Substitutions in a minibinder against a Micromonospora kinase

The starting design is a 76-residue minibinder that lays its beta strands across a largely helical face of its target, a kinase from Micromonospora.

Target sequence: MGRPTLFLTVGLPCTGKTTAARHIETAHDALRLTKDEWVKALYGPGNPPLAGAVIEGRLIQIGLRALELGTNVVLDFGLWSRDERSALRRASADLGARVELHYFTLTPSEQRRRRDRRQADAPHTTWPMSDGELAGWAAGLDVPTPGELDGSEPLDAPPAGFPTWHAWREHRWPPSAH

Starting design: RIEFRPLDEVEYGGRRYYNGVTLFRNADGRLFAAVIVIPNDDDDPAKARFYFRPFNDDDDDDDLDDFLRDAIAAIR

In silico complex, binder last:
Amino acid sequence: MGRPTLFLTVGLPCTGKTTAARHIETAHDALRLTKDEWVKALYGPGNPPLAGAVIEGRLIQIGLRALELGTNVVLDFGLWSRDERSALRRASADLGARVELHYFTLTPSEQRRRRDRRQADAPHTTWPMSDGELAGWAAGLDVPTPGELDGSEPLDAPPAGFPTWHAWREHRWPPSAH
Amino acid sequence: RIEFRPLDEVEYGGRRYYNGVTLFRNADGRLFAAVIVIPNDDDDPAKARFYFRPFNDDDDDDDLDDFLRDAIAAIR
């Protein structure tokens, strides 16, 4: 085999994204990097506003290093932005790794039902989510095109002001100050 | 094969630290550790630090504890 795979789960909260990430972990012997688990482990019941973005960056550093060493990796963050996904597709290609996007979606009513069940079943392990928050998150999702999902679409150029996807990635997820 | 250690607080230099550790094996079967360390009395996310170390199969919990102490010392 030889080439590792970077798996990207894409979707809103409560869409089955993390369940699928756990299945990929087992099926492919992948290192699973689920942001919410790391944030909760590092910050306890708090969820500082910037912690998610910083921890995503640290987990990307772990994941890319593991890929470089030949380990399959799952990044289970959400990855709502097409630019975030493009940056990671670029990074994976630079390491000679494959990338697979796994998109998870539900109707708004199905998503609200799963939120209600999750909150009822595990209220101490999740944050409450209002209908307004779910709608706001849906508006912030760049829905993957079929060509993005199957890899047939050419990778975008980096946004204006960034000469490379690496530069954009370091702006979006700044490295540690060391 | 793949481990995620629970959050532990570690005291160093009179300051307490949270940490997250994952262990994984690469395609050749070699074991590696990656850790994120955060001071527990400072909520600045930019102070979260990442460290990475290969482990041999004969490394044990004491070797991991030494790695965590070294990672914490490097924050200073």

The binder's T22, F24, A34 and I36 cover a hydrophobic patch that includes target L31, W38, L42, I62 and L69, with charged residues around its rim. All structures and binding outcomes here are computed predictions, not laboratory measurements.

The first mutant, F52->K, replaces a binder phenylalanine in strand 5 that rests against target R65 and L69. It ranks lower than the start, and the model cannot place it reliably. A positive charge beside R65 is a plausible cause.

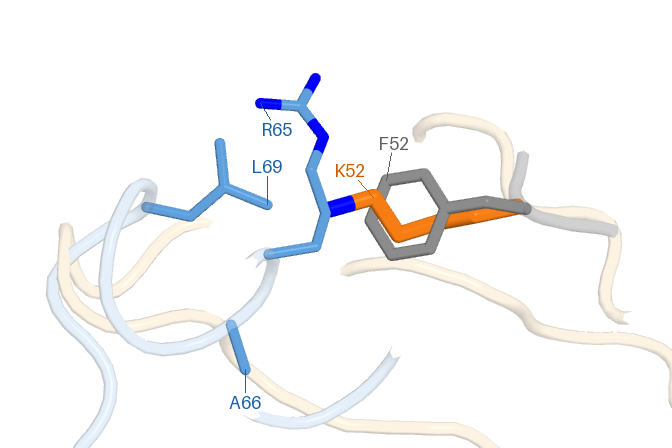
F52->K laid onto the earlier pose near target R65, A66 and L69, with the old side chain gray, the new one orange and target residues blue. Here and below, any dashes link polar atoms that lie close in one sampled model; the text follows the consensus of the predictions, so the two can differ.

In strand 1, I2->S replaces an isoleucine touching target A30 and L31. The modelled interface improves, and the substitution is kept. Serine stays against L31 and hydrogen-bonds to target E25 and the backbone of R32, suggesting that this edge rewards polar partners.

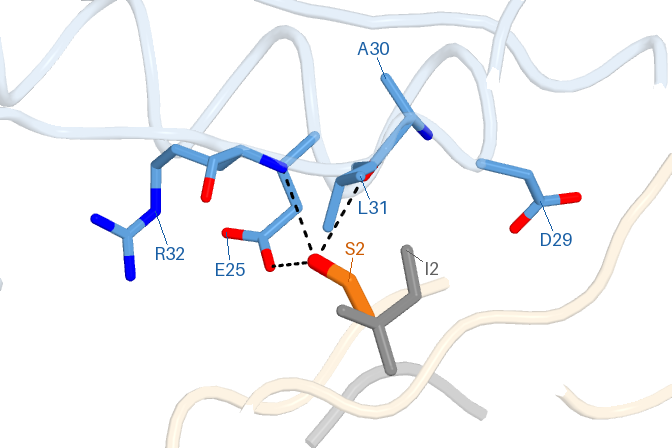
I2->S beside target E25, A30, L31 and R32.

I36->H alters a strand 4 residue nestled among target W38, L42, R58 and I62. This mutant ranks far lower than the best design so far and has no dependable placement. A rigid, polar ring probably fits this mostly hydrophobic pocket poorly.

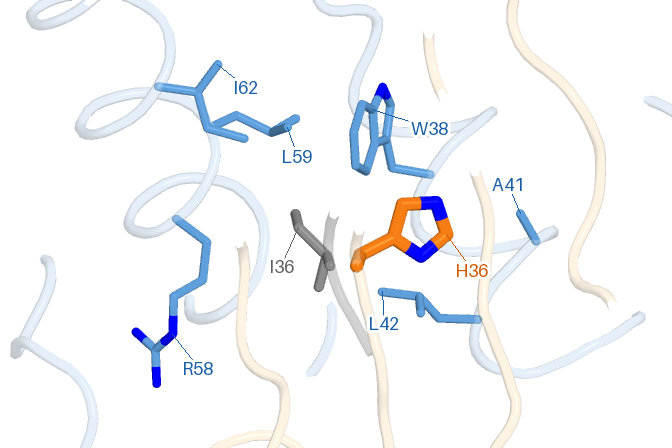
I36->H among target W38, L42, R58 and I62.

F50->V shrinks a strand 5 side chain lying against target Q61 and I62. It outperforms the best design so far in silico and is carried forward. Valine keeps both contacts and adds target R58, which gains a hydrogen bond to the backbone of binder A46. The smaller residue may let the neighboring loop settle closer.

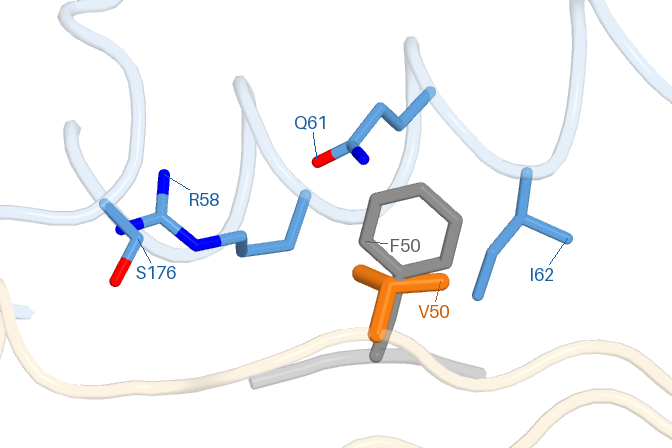
F50->V with target R58, Q61 and I62.

Y18->R exchanges a strand 3 tyrosine that leans on target L42. By the model, the mutant is far more likely to bind, and it becomes the best design so far. Arginine hydrogen-bonds to the L42 backbone, while binder P6 and I36 gain contacts with target A41 and I55, respectively. The new bond may anchor the sheet in a better position.

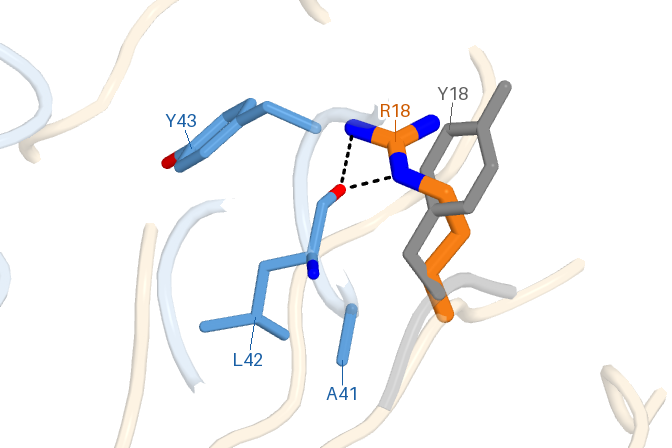
Y18->R next to target A41, L42 and Y43.

At the binder's N-terminus, R1->E reverses the charge of a residue that grazes target D29 and A30. The mutant ranks lower. Glutamate only brushes those residues and target E25, and binder I36 loses target I55. Repulsion from the acidic E25 and D29 is a likely reason.

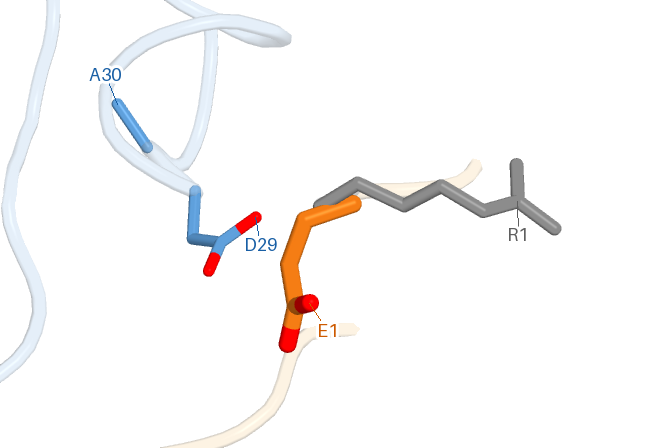
R1->E near target D29 and A30.

The next mutant combines R1->G + S2->I + N19->A + F52->Q. Beforehand, binder R1 skims target D29 and A30, S2 bonds to target E25 and R32, N19 skims target A41 and L42, and F52 lies against target I62, R65 and L69. The combination ranks higher, and all four substitutions are kept.

The backbone of binder G1 now hydrogen-bonds to target E25 and A30, perhaps taking over from the serine, since I2 makes no lasting contact. Binder A19 remains peripheral, Q52 touches target R65 without lysine's positive charge, and A27 gains a backbone bond to target L69. No single substitution can be given the credit.

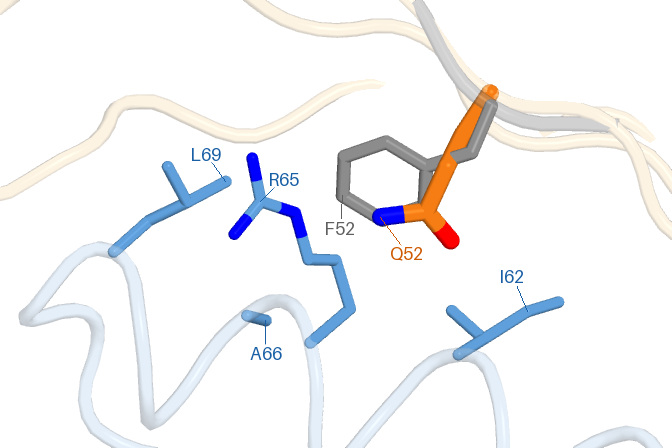
F52->Q with target I62, R65, A66 and L69.

G1->R + F4->I + N26->D + K47->G changes that terminal glycine along with binder F4, which covers target E37, W38 and A41, N26, which touches target L69, and K47, which touches target H178. The modelled interface deteriorates. Binder R1 trades the glycine's backbone bonds for a salt bridge to target D29, and D26 still meets L69, but I4 and G47 hold no steady contact. The losses probably outweigh the salt bridge, though their shares cannot be separated.

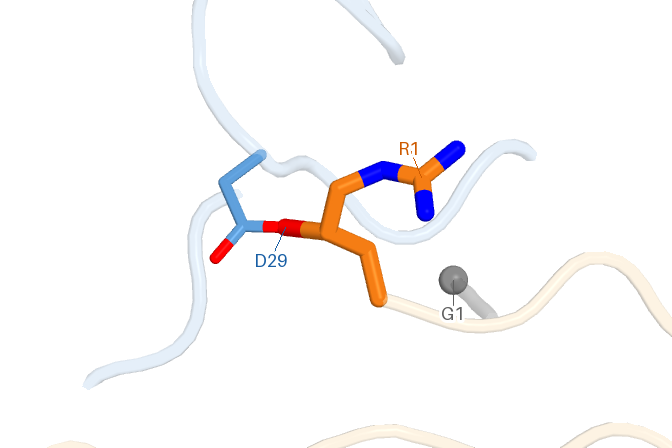
G1->R beside target D29, with the old binder laid onto the new pose.

In strand 4, A34->W puts a large ring where a methyl group meets target I62. The mutant underperforms by a wide margin in silico. Tryptophan reaches target L31, I62, R65, A66 and L69, but binder G1 loses its backbone bonds and F24 shifts off target A66. The bulk seems to displace other parts of the interface, so more contact at one position need not help the whole.

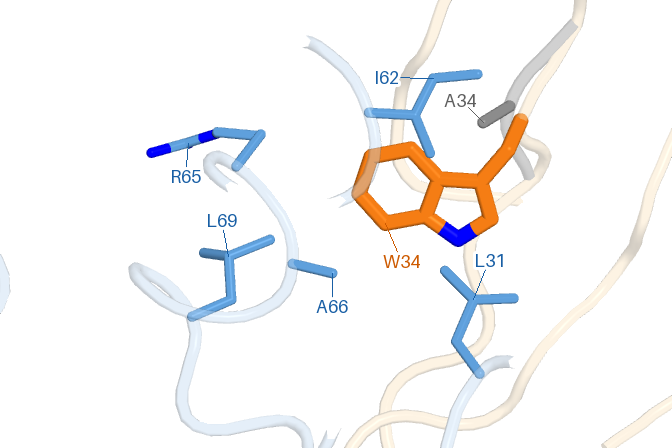
A34->W among target L31, I62, R65, A66 and L69.

A19->L enlarges a strand 3 residue in glancing contact with target A41 and L42. The model finds this mutant less likely to bind. Leucine merely grazes L42, and the contacts do not explain the drop.

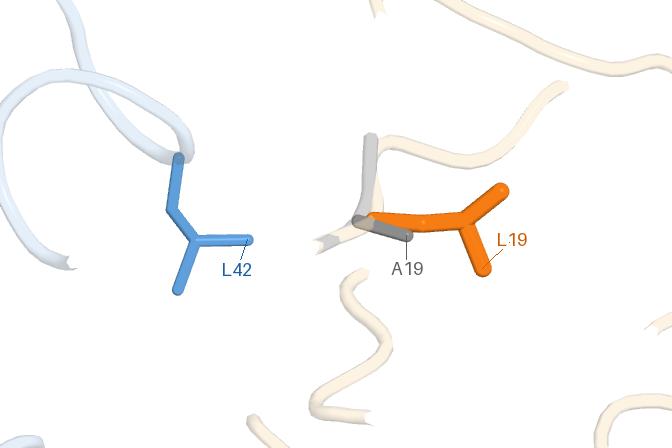
A19->L near target L42.

N26->S shortens another strand 3 side chain, this one against target L69. The ranking is about the same, and asparagine stays. Serine preserves the contact, so either small polar residue appears adequate.

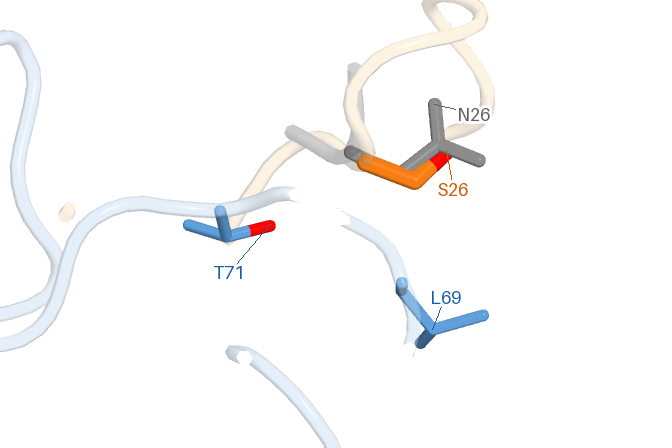
N26->S beside target L69 and T71.

G20->L + R25->K + A34->V + P45->N spans strands 3 and 4 and a loop. Binder G20 lightly touches target W38 and L42, the R25 backbone bonds to target T71, A34 meets target I62, and P45 rests on target A51 and V54. This mutant ranks far lower, and the model finds no trustworthy arrangement for it. Crowding at positions 20 and 34 or a loop loosened by losing proline could be responsible, but none is tested alone.

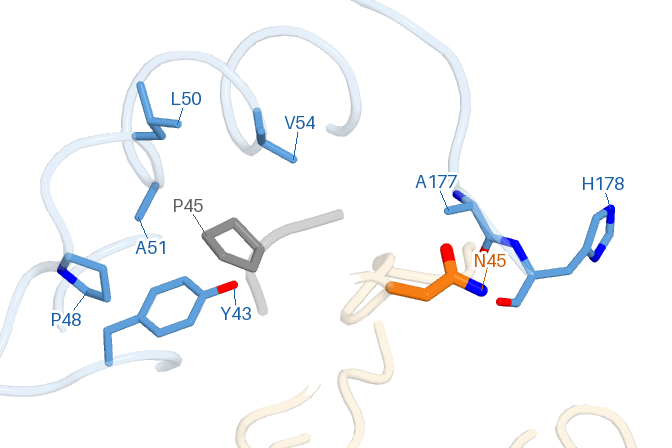
P45->N laid onto the earlier pose near target Y43, A51 and V54.

K47->R swaps one positive loop residue for another at a contact with target H178. The predicted likelihood of binding is essentially unchanged, so lysine remains. Arginine only brushes H178, which suggests that close contact here matters little.

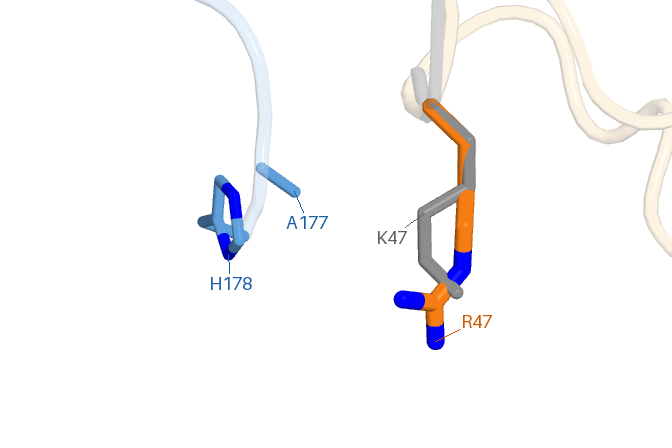
K47->R with target A177 and H178.

A27->E adds a charge to a loop residue that touches target M1 and G70 and shares a backbone hydrogen bond with target L69. It ranks about level with the best design so far and is not adopted. Glutamate retains only the G70 contact, while binder R49 gains one with target H178, possibly offsetting the loss.

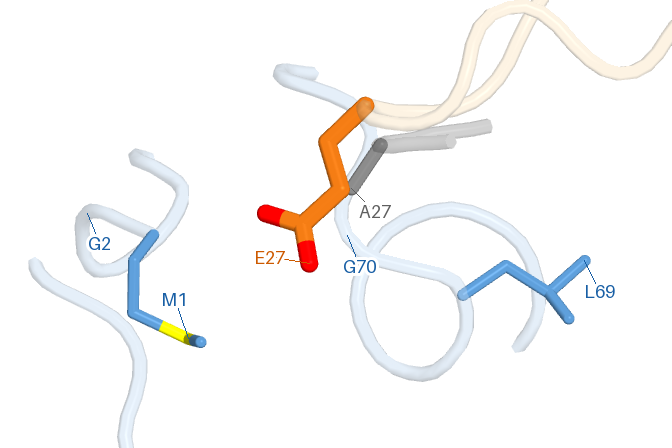
A27->E near target M1, L69 and G70.

I36->D replaces the isoleucine now surrounded by target W38, L42, I55, R58, L59 and I62. In silico, the mutant underperforms. Aspartate forms a salt bridge with R58 but gives up I55, L59 and I62, and R58 now bonds to the backbone of binder P45 instead of A46 and A48. The charge pair apparently cannot repay the lost hydrophobic packing, though it may explain why the setback is milder than with histidine.

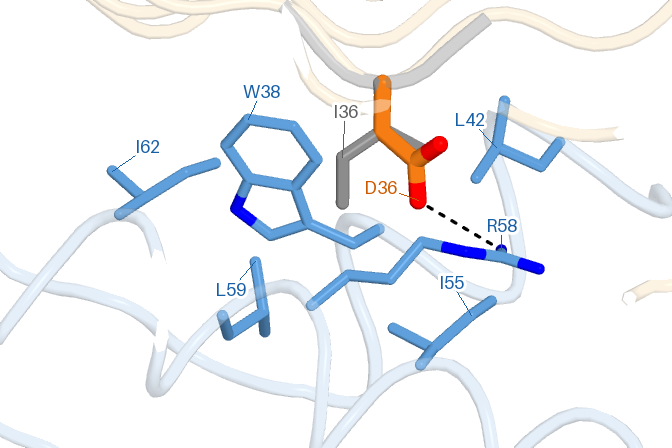
I36->D among target W38, L42, I55, R58, L59 and I62.

F24->L removes a strand 3 ring that spans target L31, A66, L69 and T71. The modelled interface deteriorates sharply. Leucine reaches only L31 and T71, and although binder I2 moves against target A30 and L31, G1 loses its backbone bonds. The ring probably both fills this patch and keeps the binder aligned.

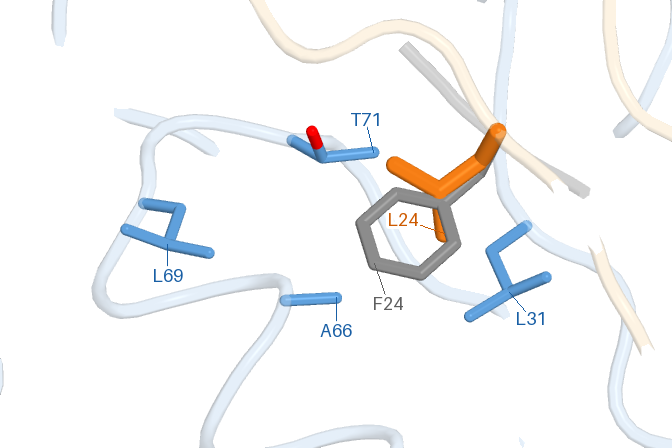
F24->L with target L31, A66, L69 and T71.

The best design overall is the one produced by R1->G + S2->I + N19->A + F52->Q, and it ranks far higher than the start, with a confidently predicted interface. Because position 2 returns to isoleucine, its net changes are R1->G + Y18->R + N19->A + F50->V + F52->Q.

Final design: GIEFRPLDEVEYGGRRYRAGVTLFRNADGRLFAAVIVIPNDDDDPAKARVYQRPFNDDDDDDDLDDFLRDAIAAIR

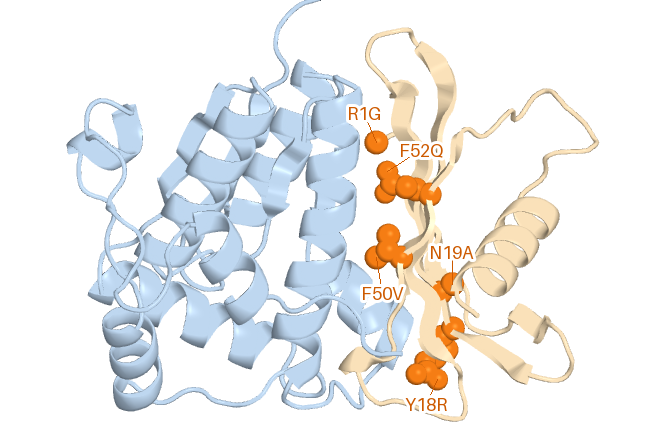
The final complex, with the target pale blue, the binder pale orange and side chains that differ from the start as orange spheres.

Against this target, the predictions favor a closely fitted hydrophobic center: an aromatic ring at binder position 24 over target L31, A66 and L69, isoleucine at 36 in the pocket lined by target W38, L42 and I62, and a small residue at 34. Around it they favor a compact valine at 50, arginine at 18 to bond with the backbone of target L42, and an N-terminus that hydrogen-bonds to target E25. Glycine at 1 and neutral glutamine at 52 suit the model as part of a combination, while positions 26, 27 and 47 tolerate the single substitutions tried.

The predictions disfavor polar or charged residues at 36, a large side chain at 34, leucine at 19 or 24, and like charges placed beside target R65 or the acidic E25 and D29.